Editing a nanobody against a response regulatory domain from Ignavibacteria

A tyrosine on a helix, with glutamates on either side, is the most distinctive residue of this site on a response regulatory domain-containing protein from Ignavibacteria. The binder was a 113-residue nanobody. All structures and outcomes here came from calculation, and none was checked at the bench.

Target sequence: MKVLIADDNKNVRELIKKILLNAQMKVELLEAIDGEDAISIFQKKRPDLVLMDIVMTPIDGLVATRKIISMNPQAKIIIVSQYPEEEYKREAFACGAIEYFNKENLSAIPSIIKKYIQTQ

Starting nanobody: QVQLQESGGGLVQPGGSLRLSCAASGTSVRYRLLGWYRQAPGKERELVASILSDGYTIYAESVEGRFTISRDNVKNTLYLQMNSLKPEDTAMYYCRDPHSNSWGQGTQVTVSS

Structure prediction before any mutation:
């Protein structure tokens, strides 16, 4: 099972990886540093789940979400954002995301992965 | 220091048009997720329109076909063209740049007969 973490902040990517390791999740972790990188890695590796930040340059996470969903309508993309749900949740779902998740609650990521990607 | 300054609001009759501007300084409007939001008295702030970093646009259902979001990279300005205005469009309109976590101060739009 492959999970792509797309965020331009290395500290956020490392924290998510540490949380998954501490929860003893058996996942292959892929990393992207912006929306263009996320699209490219998705095409090559076809991850089972994408954790996608919104605010990245030059390609934001909503553009990346929309393009990945266009290539694979069954792609599972969770927006992971520092902004409250009332700000960007509507746009996220319009682009094809399946969930919107606030970075304040990163410790819940293992539960979210289990909800959408049940492998065992 | 990023600053966003809205202008172009005012009082207009139903069926009228306004164009809102959001002049950006300390940042670029190019390659950014930008948006217009509005808040009527006693109501929650709501999305009006977004323009994604690649130019794709998203509109609230209530304004689709009547409003158009755009940007001018030379003038470093975000626009909202509002046509066929209705009383329910009355609100304070805000420009949003999440890249700098910035909101403008707002411009009032009032649609009244």
């Amino acid at each position: 099972m492959k999970v792509l973490i797309a965020d331009d902040n290395k500290n956020v990517r490392e924290l998510i990886k540490k949380i998954l390791l501490n929860a003893q999740m058996k996942v292959e972790l892929l990393e992207a540093i912006d929306g263009e990188d996320a699209i490219s890695i998705f095409q090559k590796k076809r991850p089972d789940l994408v954790l996608m930040d919104i605010v990245m340059t030059p390609i934001d996470g909503l553009v990346a979400t929309r393009k990945i969903i266009s290539m694979n309508p069954q792609a599972k993309i969770i927006i992971v954002s520092q902004y409250p749900e009332e700000e960007y949740k509507r746009e996220a779902f319009a682009c094809g995301a399946i969930e919107y998740f606030n970075k304040e609650n990163l410790s819940a990521i293992p539960s979210i992965i289990k909800k959408y990607i049940q492998t065992q | 220091q990023v600053q966003l300054q809205e202008s172009g609001g005012g009082l207009v009759q139903p069926g009228g048009s306004l164009r809102l501007s959001c002049a950006a300084s300390g940042t670029s409007v190019r390659y950014r997720l930008l948006g217009w939001y509005r808040q009527a008295p006693g109501k929650e702030r709501e999305l009006v329109a977004s323009i994604l970093s690649d130019g794709y646009t998203i509109y609230a259902e209530s304004v689709e076909g009547r409003f158009t979001i755009s940007r001018d990279n030379v003038k470093n300005t975000l626009y909202l063209q509002m046509n066929s205005l209705k009383p329910e469009d009355t609100a304070m309109y805000y420009c949003r740049d999440p890249h700098s976590n910035s909101w403008g101060q707002g411009t009032q739009v009032t649609v009244s007969s």

Numbering runs sequentially along each chain, not by an antibody scheme. Positions always refer to the binder, while names such as Y88 refer to the target unless marked otherwise.

The first variant changed S to D at position 50 in CDR2, where serine hydrogen-bonded to E91. Predicted affinity rose, and this became the working design. The aspartate lay against the like-charged E91, and binder Y37 lost its hydrogen bond to that glutamate, so the contacts did not explain the gain.

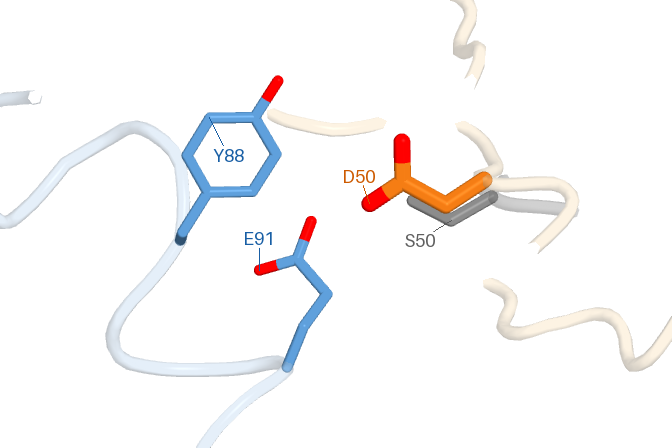
S to D at position 50 beside Y88 and E91, with the old side chain gray, the new one orange and target residues blue. Throughout, dashed lines are the polar contacts of just the one model drawn; only those that persist from model to model count as bonds in the text.

Next came Y to N at position 31, L to I at 33 and D to E at 54. In CDR1, the tyrosine grazed T57 and P58 and the leucine rested on L62 and Y88; in CDR2, the aspartate touched V63 and paired with R66. The calculation favored the set, and it was kept. The nanobody shifted, placing isoleucine against I54, V55 and D60 and pairing the glutamate with K67. Binder D50 left E91 and hydrogen-bonded to Y88, plausibly relieving repulsion.

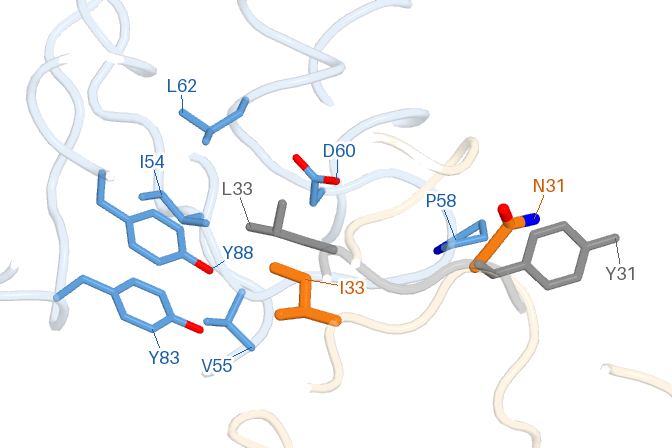
L to I at position 33 and Y to N at 31, near I54, V55, P58, D60 and Y88.

I to F at position 33 was combined with I to M at 58. The first isoleucine touched I54, V55 and D60, the second Y88 and E91. The variant ranked far lower. Both replacements kept those partners, with phenylalanine adding Y88 and methionine L62. Compact, branched side chains may simply have fitted better.

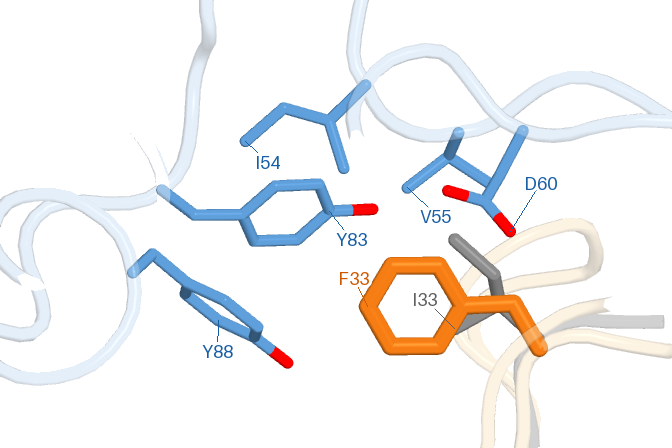
I to F at position 33 among I54, V55, D60, Y83 and Y88.

Another variant changed I to L at position 33, L to N at 52, E to L at 54 and Y to R at 56. Beyond the isoleucine's loop contacts, this involved packing from position 52 on D60 and L62, the K67 salt bridge, and tyrosine packing on V63 and R66. Predicted affinity fell sharply. No reliable pose emerged, though lost packing and an arginine near R66 were possible causes.

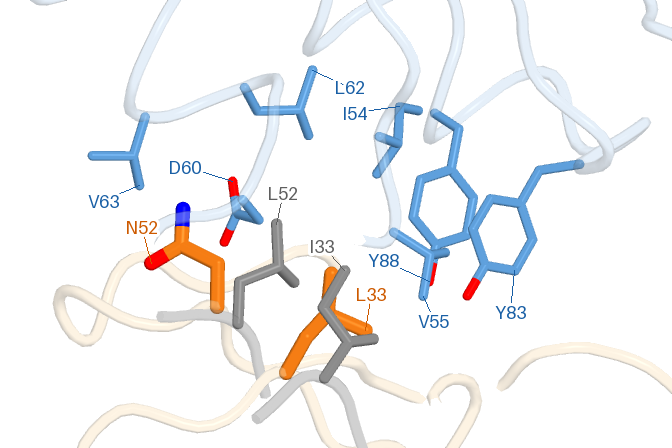
I to L at position 33 and L to N at 52, with V55, D60, L62 and V63.

S to T at position 28, which had no stable target contact, came with I to L at 58, which lay against Y88 and E91. The result was a poorer predicted binder. Leucine kept both partners and threonine gained none, leaving no clear explanation.

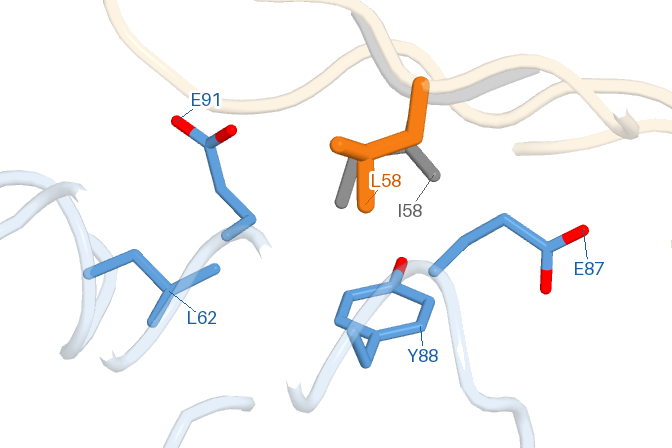
I to L at position 58 near L62, E87, Y88 and E91.

L to K at position 52 and H to R at 99 replaced a leucine touching D60 and L62 and a CDR3 histidine that hydrogen-bonded to D8 and touched V55. The calculation strongly disfavored the pair and could not place the nanobody with confidence. Long, charged side chains may have been costly beside nonpolar L62 and V55.

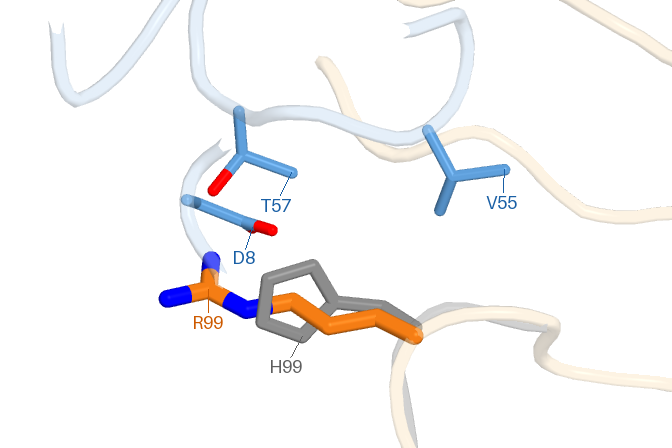
H to R at position 99, overlaid on the earlier pose, with D8, V55 and T57.

Then came N to K at position 31, R to K at 32, S to D at 53 and R to E at 96. The serine hydrogen-bonded to both the backbone and side chain of D60, while the others only brushed the target. This variant ranked much lower, and its placement was uncertain. Putting a carboxylate against D60 was a likely problem, though not an isolated one.

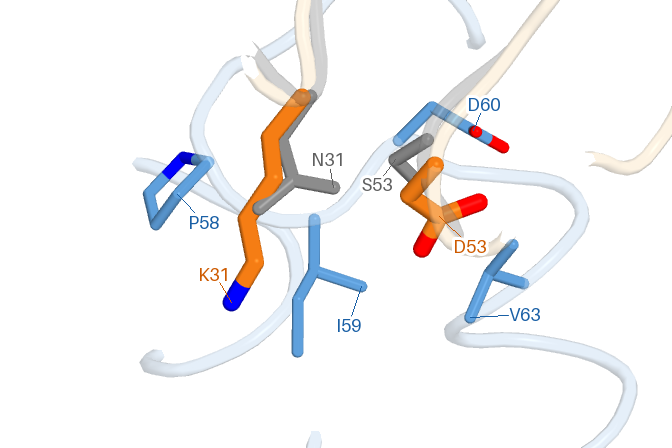
S to D at position 53 and N to K at 31, overlaid on the earlier pose, with P58, I59, D60 and V63.

R to S at position 32 and L to G at 52 removed an arginine skimming T57 and the leucine against D60 and L62. Predicted affinity fell. Glycine hardly reached D60, and binder Y56 took up contacts with D60 and L62 while leaving R66, perhaps an incomplete substitute for the missing side chain.

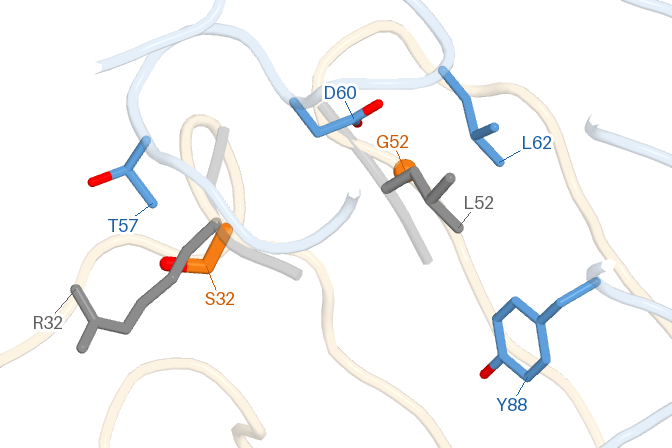
L to G at position 52 and R to S at 32, near T57, D60, L62 and Y88.

The next set was I to F at position 33, S to A at 53, Y to D at 59 and H to D at 99. The isoleucine and serine both met D60, the tyrosine grazed E87, and the histidine contacted D8 and V55. These edits were predicted to destabilize the complex greatly, and no dependable pose was found. Alanine lacks serine's hydrogen-bonding hydroxyl, and aspartate at 99 may have repelled D8.

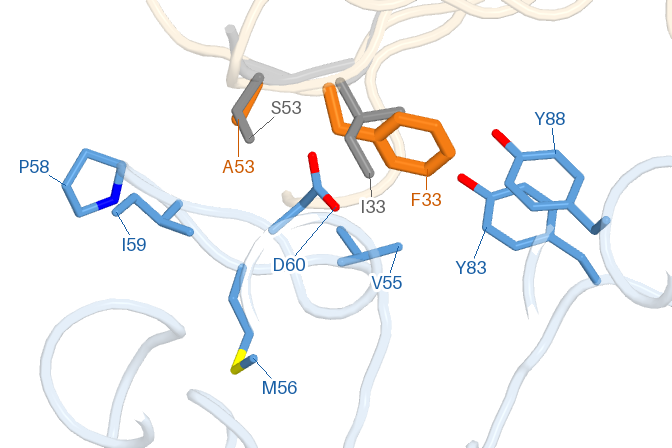
I to F at position 33 and S to A at 53, overlaid on the earlier pose, with V55, P58, I59 and D60.

S to T at position 28, N to Y at 31, Y to K at 56 and N to D at 101 followed. Positions 28 and 101 had no lasting contacts, 31 brushed T57 and P58, and 56 rested on V63 and R66. The variant ranked higher and became the working design. Lysine formed a salt bridge with E91 despite lying near R66, the restored tyrosine packed against P58, and binder L52 moved onto Y88. Either the charge pairing or the new packing could have helped.

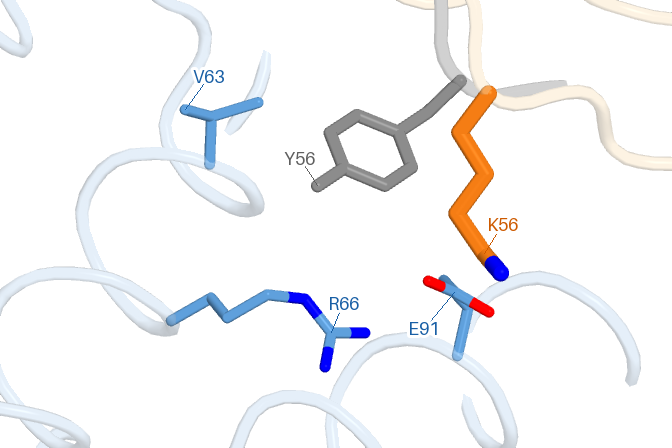
Y to K at position 56 with V63, R66 and E91.

Y to N at position 31, D to L at 50 and I to V at 58 altered, respectively, the P58 contact, the hydrogen bond to Y88, and packing across E87, Y88 and E91. This was a far poorer predicted binder. Asparagine only skimmed the loop, leucine touched Y88 without a hydrogen bond, and valine retained just E91. Any of these losses may have contributed.

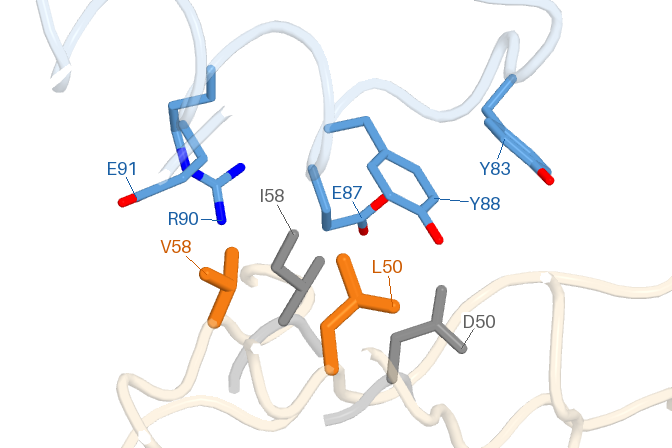
I to V at position 58 and D to L at 50, near E87, Y88 and E91.

A further variant carried I to L at position 33, L to Y at 52, R to K at 96 and P to A at 98. The isoleucine and proline both touched V55, the leucine met Y88, and the arginine now hydrogen-bonded to Q82. Predicted affinity dropped steeply. Without a trustworthy pose, the cause remained unclear.

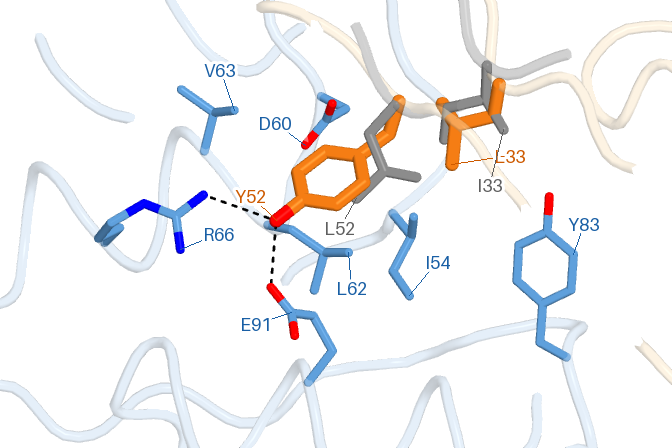
L to Y at position 52 and I to L at 33, with I54, D60, L62 and V63.

Y to H at position 31 was paired with E to Q at 54. The tyrosine lay on P58, and the glutamate touched V63 and paired with K67. The edits were predicted to stabilize the complex and were carried forward. Histidine kept the P58 contact, and its backbone hydrogen-bonded to T57. Glutamine stayed on V63, and both it and binder S53 hydrogen-bonded to the P58 backbone. This closer engagement of the loop apparently outweighed the lost salt bridge.

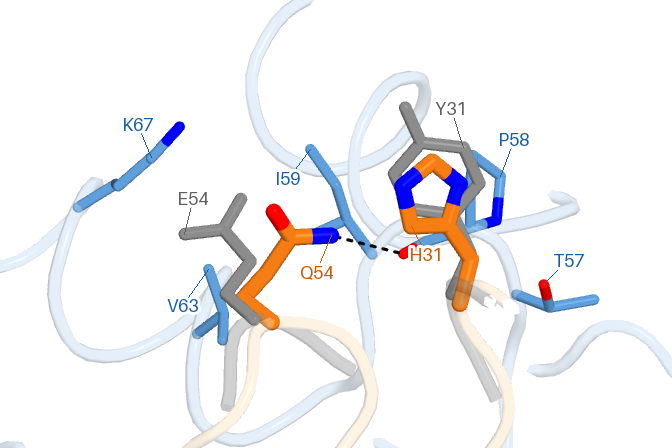
E to Q at position 54 and Y to H at 31, with T57, P58, V63 and K67.

H to R at position 31 and R to Y at 96 replaced the histidine on T57 and P58 and the arginine bonded to Q82. The calculation heavily disfavored them. The new arginine still touched P58, but the hydrogen bonds to T57 and Q82 disappeared, as did the one from binder S53 to P58, which probably contributed to the drop.

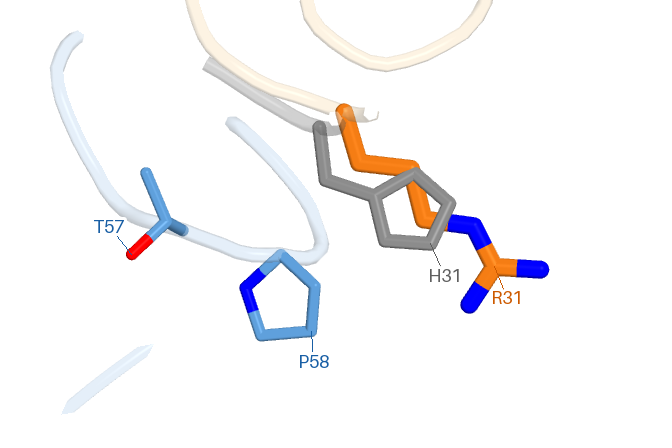
H to R at position 31 beside T57 and P58.

I to V at position 33, L to Y at 52 and H to L at 99 changed the isoleucine against I54, V55 and D60, the leucine on Y88, and the histidine along V55, M56 and T57. The variant ranked far lower and had no convincing pose. Reduced packing at 33 or crowding at 52 might have been responsible.

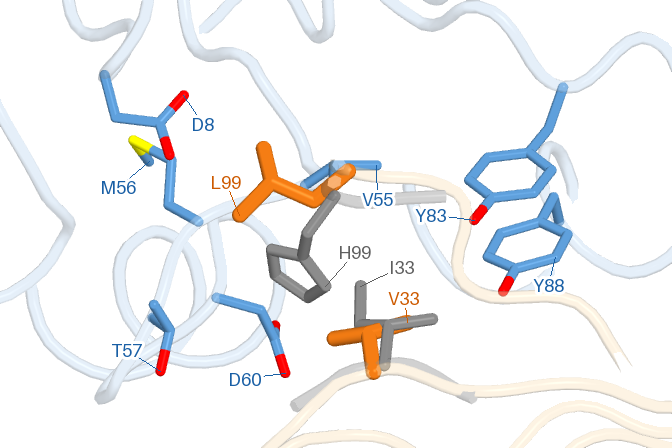
H to L at position 99 and I to V at 33, overlaid on the earlier pose, with V55, M56, T57 and D60.

D to L at position 50 and L to V at 52, both contacting Y88, were joined by P to A at 98 and H to F at 99, both contacting V55. Predicted affinity fell a long way, and the pose was unresolved. Leucine could not have kept the hydrogen bond to Y88, but the other edits may also have mattered.

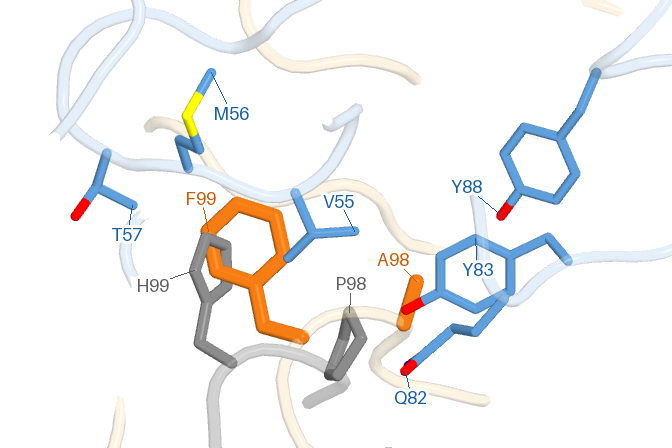
H to F at position 99 and P to A at 98, near V55, M56, T57 and Y83.

The best design overall was the working design that gained histidine at 31 and glutamine at 54. It ranked far above the start, had a confidently modelled interface, and also carried threonine at 28, isoleucine at 33, aspartate at 50, lysine at 56 and aspartate at 101.

Final nanobody: QVQLQESGGGLVQPGGSLRLSCAASGTTVRHRILGWYRQAPGKERELVADILSQGKTIYAESVEGRFTISRDNVKNTLYLQMNSLKPEDTAMYYCRDPHSDSWGQGTQVTVSS

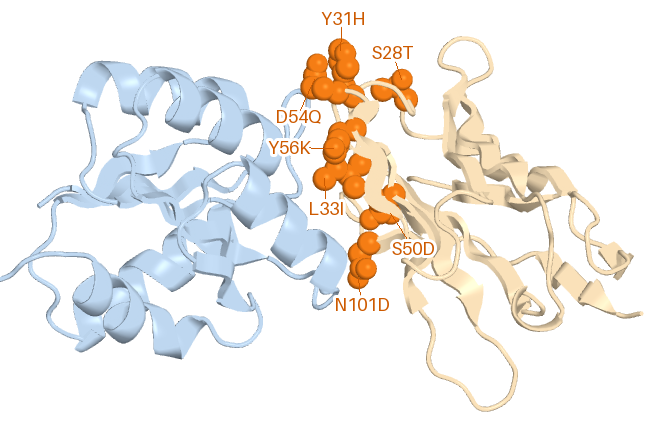
The whole final complex, with the target pale blue, the binder pale orange and side chains that differ from the start as orange spheres.

Along the target loop from I54 to D60, the predictions favored close packing and backbone hydrogen bonds: isoleucine at position 33, serine at 53 against D60, histidine at 31 and glutamine at 54 around P58, and proline at 98 and histidine at 99 over V55. At the helix bearing Y88, they favored a hydrogen-bonding aspartate at 50, aliphatic packing from leucines at 47 and 52 and isoleucine at 58, and lysine at 56 to meet E91. Arginine at 96 added a hydrogen bond to Q82.

The predictions disfavored variants that replaced the isoleucine at 33 or 58, the leucine at 52, the serine at 53 or the CDR3 residues at 96, 98 and 99, or that made position 50 nonpolar. Only S to D at position 50 was tried alone, so the other preferences were inferred from combined edits and modelled contacts.